The surface covered by this nanobody spans several strands, a short helix and the proline-rich C-terminal tail of its target, the UPF0235 protein CAHE_0663 from Cardinium.

Target sequence: MTLSHPSLYFLHIYARPKSHQDKIEGWIGEGEKYILHLRVMAPPEGGKANKAIIALLAQMFGIAKSHITLVRGATARRKIFKIASWSALLAEKLPPLPPSCGKLF

Starting binder sequence: EVQLVESGGGVVQPGGSLRLSCAASGFTDSIGVMYWYRQAAGIERELIASITLRGRANYVDSVKGRFTISRDNSENTMYLQMNSLRAEDTGLYYCATPFFDREWLRSVWGQGTLVTVSS

Predicted complex (target, then binder):
């Protein structure tokens, strides 16, 4: 089938709430897989950090918040967000792979 | 599925030139940033150049001015033009790209193409 399906990506992040600033910190490797590290000033309580994370990601990607959905980790630092309409151009708005990402895993 | 295949390596004298190719196949979307790495015997693989989807190139200092990275998005092929080659450029040259599958960022690698600079 040559027809495209809606492109979805399940972005794995590690979030630090109650931080000094809202910031995307970069990719940290776990074997052949990478997790996006970020901070938000918002506290974790009441879903405030989750909302701030969605806003931060939406701002970085330049997309509506409705395209970003928390699917796992509502109360954990390790979280998974679903990103609708994923593309190579969207991916390039995230931090580049770290310099060591090319080493054999 | 997704695959990168390098070609164009060979034996060349110091001061010579080679042009490496990296052909990509199996990707259903545009390929983002692409990288060239090299690995000399007994040394860890090192990043030497990168190029974004829109053509922004970056180089490590040891190859600046001698190597030029480029890409042809219509052919899904990246190139490395290597000029003024030195004995220290000898090694296996790999292309790589980050790949966002359904759930994870992964690295996709080619098999490598050997460049030997010898008199």

All structures and outcomes here are computed predictions, unconfirmed by experiment. Residues are numbered sequentially along each chain, not by an antibody scheme.

Initially, the binder's CDR3 lies along the strands: Phe100 contacts target Tyr9, Trp86 and Ala91, Trp104 contacts target His12, Lys33 and Ile35, and Leu105 pairs backbones with target Tyr34. CDR2 meets the helix. Each mutant is made from and compared with the working design, the best so far, and its edits are kept only where stated.

G32R/W104S/S107R is predicted to bind more loosely than the starting design. It removes the CDR3 indole from target His12, Lys33 and Ile35 and puts long, charged side chains at two positions that only grazed the target. The mutant cannot be placed reliably, so the cause is unresolved.

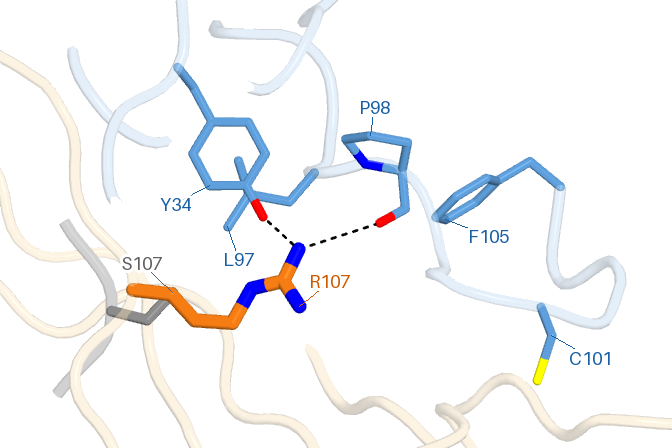
S107R, with the old side chain in gray, the new one in orange, and target residues including Tyr34 and Leu97 in blue. Only one of the repeated predictions is pictured each time, with dashes for its possible hydrogen bonds; some don't hold up in repeat predictions, and the text doesn't count them.

There is reason to expect that S30M/F100D/W104Q weakens binding. Ser30 in CDR1 is peripheral, whereas Phe100 and Trp104 both lie against the target. Replacing their rings with polar groups plausibly sacrifices hydrophobic contact, but no dependable complex emerges and no edit is isolated.

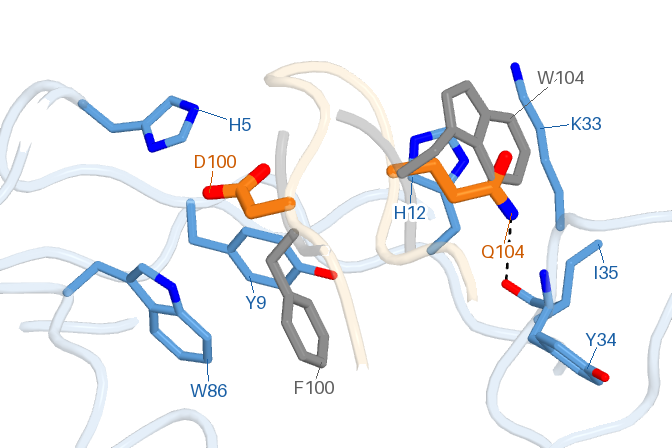
W104Q and F100D, with target Tyr9, His12, Lys33, Ile35 and Trp86.

Under V33T/D101E, the modelled interface becomes stronger, and both edits enter the working design. Val33 in CDR1 only brushes target Glu92 on the helix; the similarly sized Thr33 hydrogen-bonds to it through both backbone and hydroxyl. Binder position 101 stays marginal to target Tyr9, making threonine the likelier, though unproven, contributor.

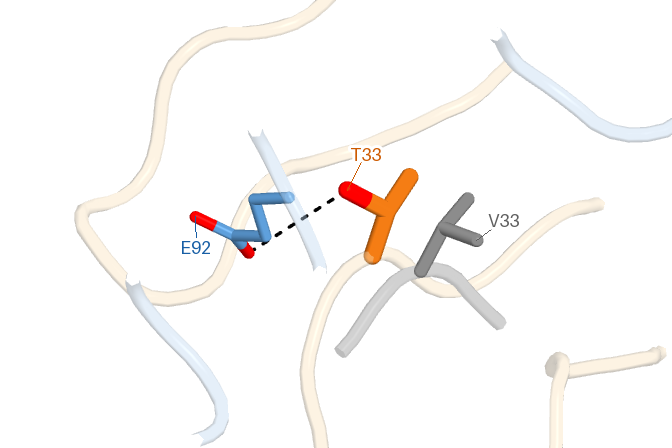
V33T beside target Glu92.

With R106E, the binder is predicted to hold the target more loosely. Arg106 in CDR3 skims target Glu32 and Tyr34, while the glutamate forms a salt bridge with target Lys33. That new contact does not explain the loss, although repulsion from target Glu32 might offset it.

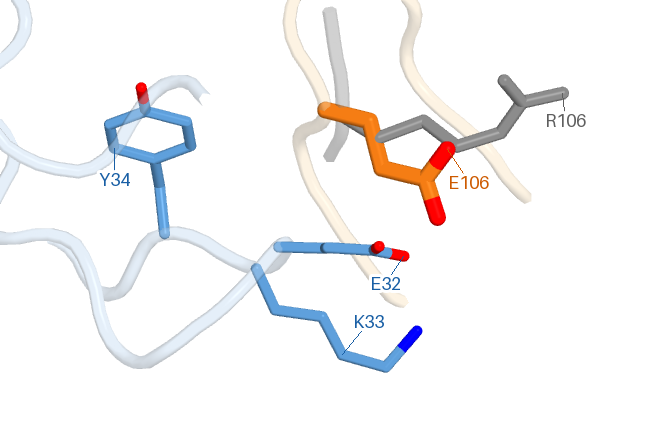
R106E with target Glu32, Lys33 and Tyr34.

S30D/G32K/Y35D is expected to make binding much weaker. These edits introduce charges into CDR1, both beside the target helix and where Tyr35 rested on target Pro96. Burying charge could be costly, but the mutant's placement is too uncertain to tell.

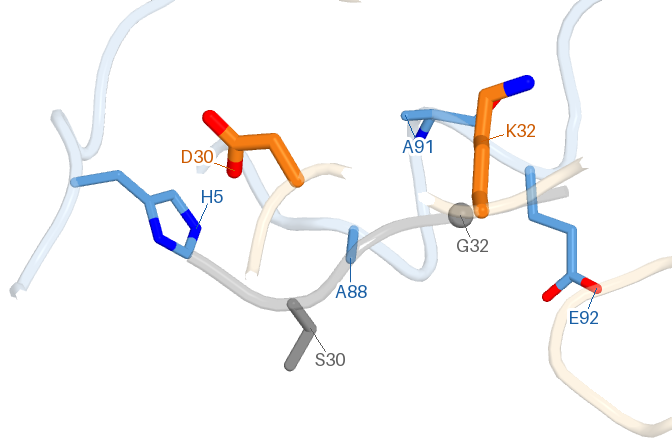
G32K and S30D, with target Ala88, Ala91 and Glu92.

Under R54W/R102I/S107W, the computed interface weakens. The new residues at 54 and 102 preserve the contacts with target Leu89 and Phe10, respectively. Trp107 reaches beyond the former serine, lying against target Tyr34, Leu97 and Ser100 and adding hydrogen bonds. Binder Thr52 loses touch with target Glu92, but the contacts offer no clear explanation overall.

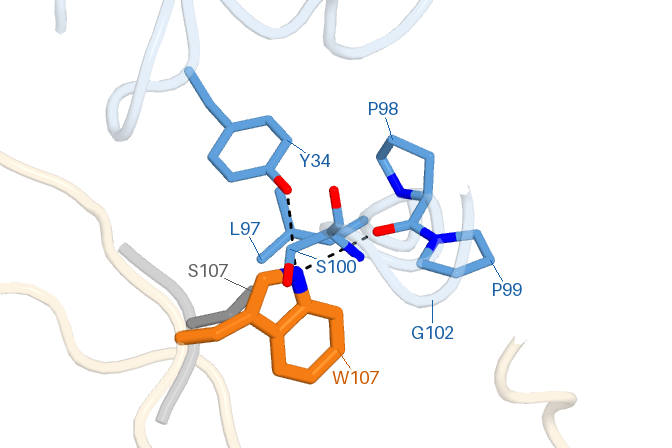
S107W with target Tyr34, Leu97, Pro98 and Ser100.

L53I/R106D is predicted to loosen binding. Ile53 in CDR2 keeps leucine's contacts with target Leu89 and Glu92 and adds packing against the latter, while Asp106 loses arginine's light touch on the target. As with R106E, an acid near target Glu32 may be unfavorable, though the isoleucine could also contribute.

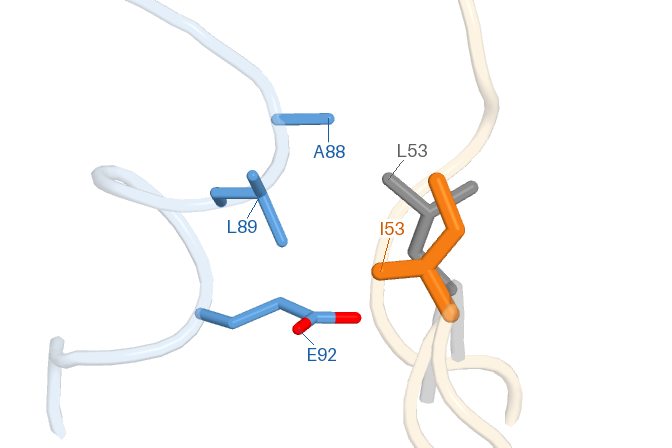
L53I with target Ala88, Leu89 and Glu92.

There is reason to expect that Y35S leaves binding about unchanged. The CDR1 tyrosine rests on target Pro96, whereas serine makes no lasting contact. The ring therefore appears to contribute little in this background.

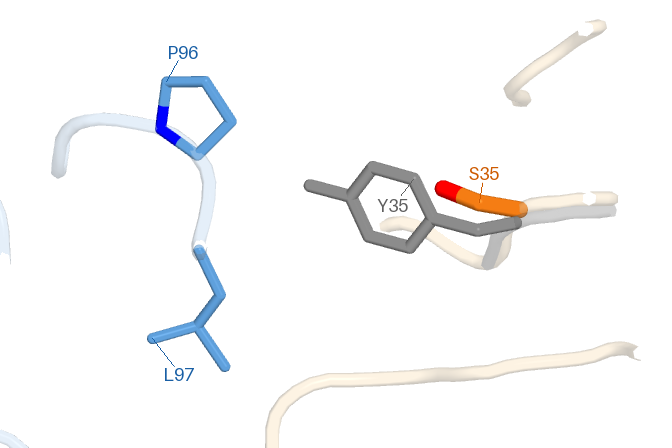
Y35S with target Pro96 and Leu97.

Under F100M/R102L, the predicted interface becomes much weaker. Phe100 had occupied a hydrophobic patch of target Tyr9, Trp86, Ala91 and Leu94, and Arg102 had paired backbones with target Phe10. The mutant has no reliable placement. Since isoleucine at 102 preserved that pairing, exchanging the rigid ring for flexible methionine is the likelier culprit.

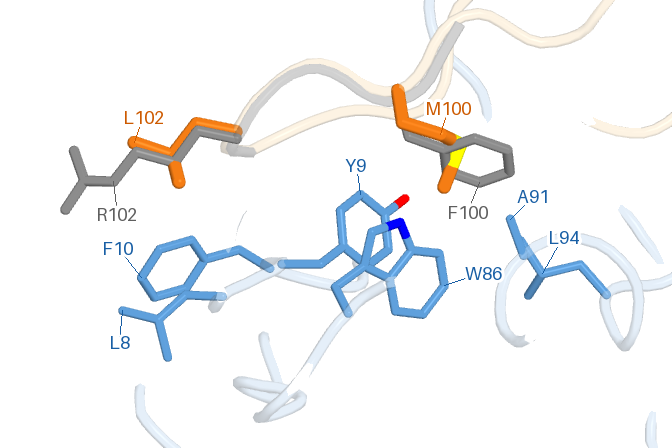
F100M and R102L, with target Tyr9, Phe10, Trp86, Ala91 and Leu94.

With S107V, the binder is predicted to bind much more tightly, and the edit is carried forward. Serine hardly reaches target Tyr34 and Leu97, whereas valine settles against both. A compact, branched hydrophobe probably suits this nonpolar junction of strand and tail. Binder Tyr35 and Tyr37 also gain hydrogen bonds to the backbone of target Leu97 and Pro98, respectively.

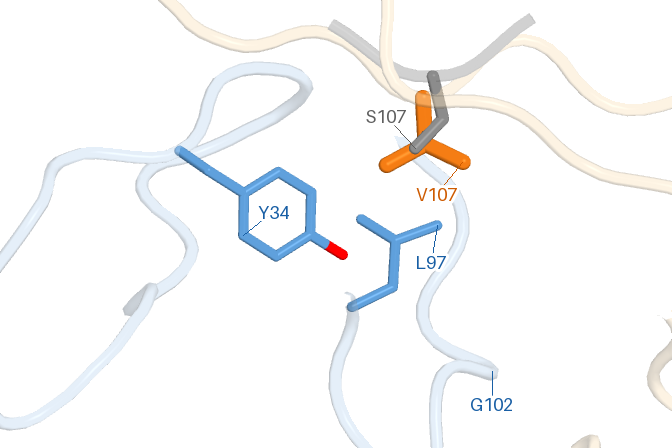
S107V with target Tyr34, Leu97 and Gly102.

R102N/W104F/L105W is expected to weaken binding greatly. Beforehand, Arg102 makes only light contact, Trp104 covers the target strands, and Leu105 fits against target Trp27 and Tyr34. Tryptophan may be too bulky at 105, but without a trustworthy complex the three edits cannot be disentangled.

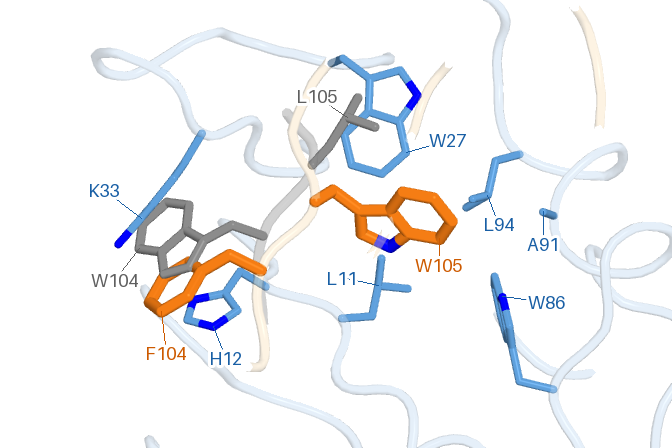
L105W and W104F, with target His12, Trp27, Lys33 and Trp86.

Under T33V/E101V, the modelled interface becomes much weaker. Val33 retains the backbone hydrogen bond to target Glu92 but lacks the hydroxyl for the side-chain bond, and position 101 remains marginal. This again points to threonine, although CDR3 contacts also shift, with Glu103 losing a salt bridge to target Arg72, so E101V may share responsibility.

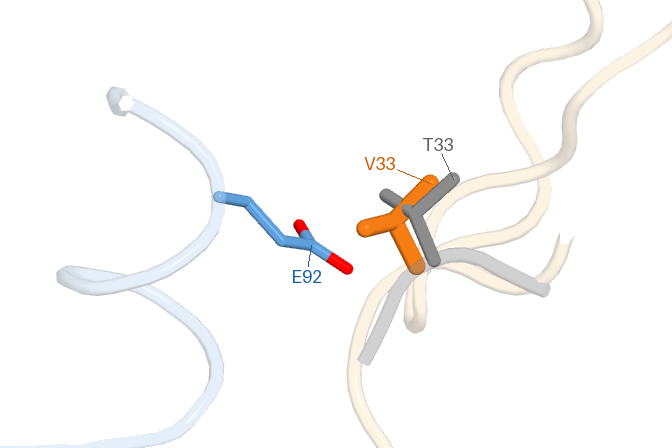
T33V beside target Glu92.

S30D/F99L/W104F is predicted to bind more tightly, and all three edits join the working design. Position 30 still grazes target Ala88, and position 99 still lacks persistent contact. Of tryptophan's contacts, Phe104 keeps only target Lys33, but Leu105 gains target Leu97 and Val107 pairs backbones with target Glu32. CDR3 may seat better as a whole, though no single edit can be credited.

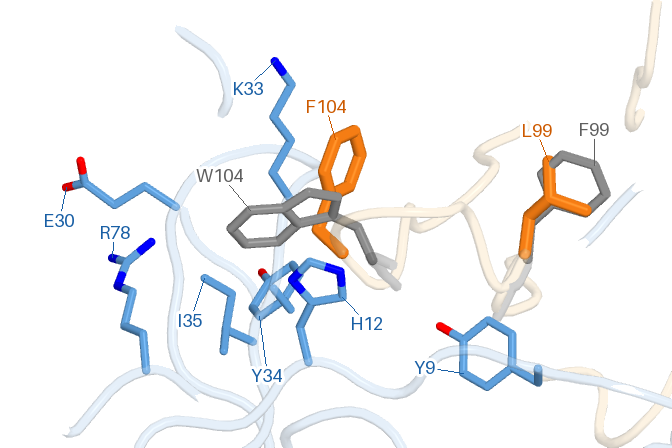
W104F and F99L, with target Tyr9, His12, Lys33 and Ile35.

There is reason to expect that G32F/F100Y/V107R makes binding much weaker. It adds bulk beside the target helix, a hydroxyl in the hydrophobic patch, and a charge where valine met target Tyr34 and Leu97. Any of these could interfere, and the mutant's binding mode is undetermined.

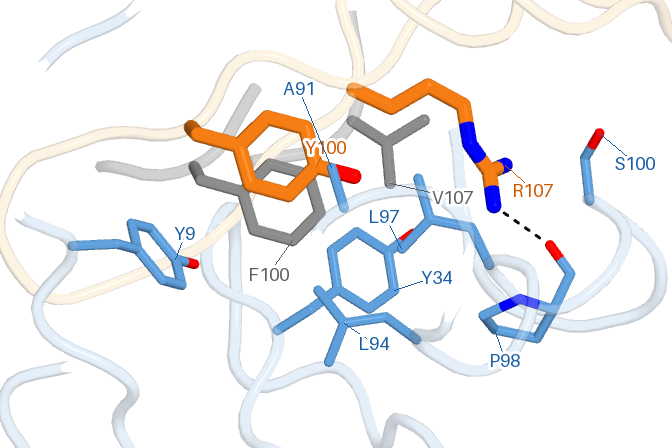
F100Y and V107R, with target Tyr9, Tyr34, Leu94 and Leu97.

Under T52K, the computed interface becomes neither appreciably stronger nor weaker. Threonine and lysine at this CDR2 position both lean on target Glu92, and no salt bridge appears despite the opposite charges of lysine and glutamate.

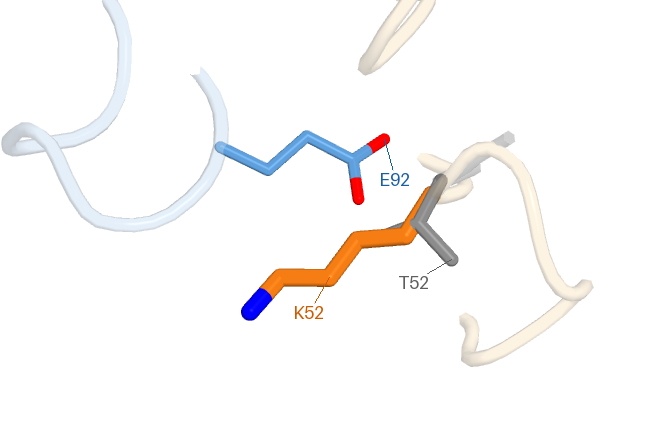
T52K beside target Glu92.

G32H/T52K is predicted to bind more loosely. Lys52 again preserves the contact with target Glu92, while His32 presses on target Ala88 and Ala91, where glycine scarcely met the helix. Because T52K alone is neutral, histidine is the probable cause, perhaps through crowding.

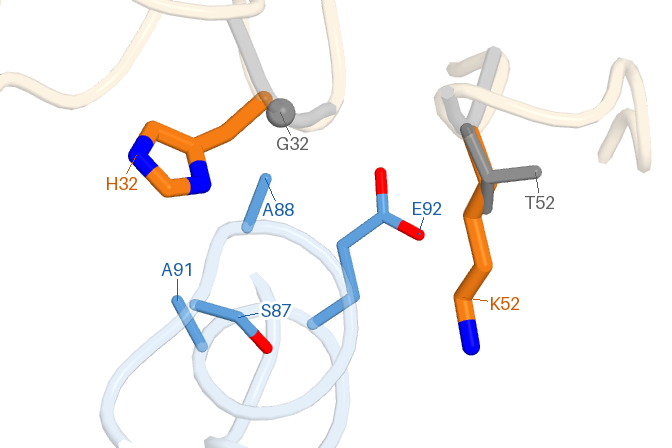
G32H and T52K, with target Ala88, Ala91 and Glu92.

The best design overall carries S30D/V33T/F99L/D101E/W104F/S107V. Its interface is modelled with confidence, and it is predicted to bind much more tightly than the starting design.

Final binder sequence: EVQLVESGGGVVQPGGSLRLSCAASGFTDDIGTMYWYRQAAGIERELIASITLRGRANYVDSVKGRFTISRDNSENTMYLQMNSLRAEDTGLYYCATPLFEREFLRVVWGQGTLVTVSS

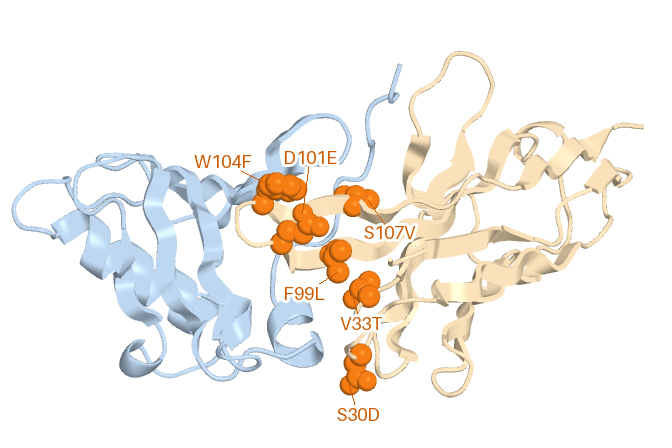
The final complex, with the target in pale blue, the binder in pale orange, and side chains that differ from the start as orange spheres.

Against this target, the predictions favor a CDR3 that hydrogen-bonds along the strands and presents well-fitted hydrophobes. Phe100 occupies the patch formed by target Tyr9, Trp27, Trp86, Ala91 and Leu94, and Leu105 lies against target Trp27, Tyr34 and Leu97. A compact nonpolar residue at binder position 107 has the clearest support, since valine there gives a large gain on its own. Position 104 accommodates either tryptophan or phenylalanine. At the helix, the predictions favor a small hydrogen-bond donor at binder position 33 facing target Glu92, and glycine at 32. Binder Tyr35 and Tyr37 line the tail, although the former is dispensable in an earlier background.

The predictions argue against acids at binder position 106 and bulk at 32. Less certainly, because these edits come only in combinations, they disfavor replacing Phe100, enlarging Leu105, making 104 polar, or placing arginine or tryptophan at 107. An added contact, even a salt bridge, does not by itself ensure tighter predicted binding.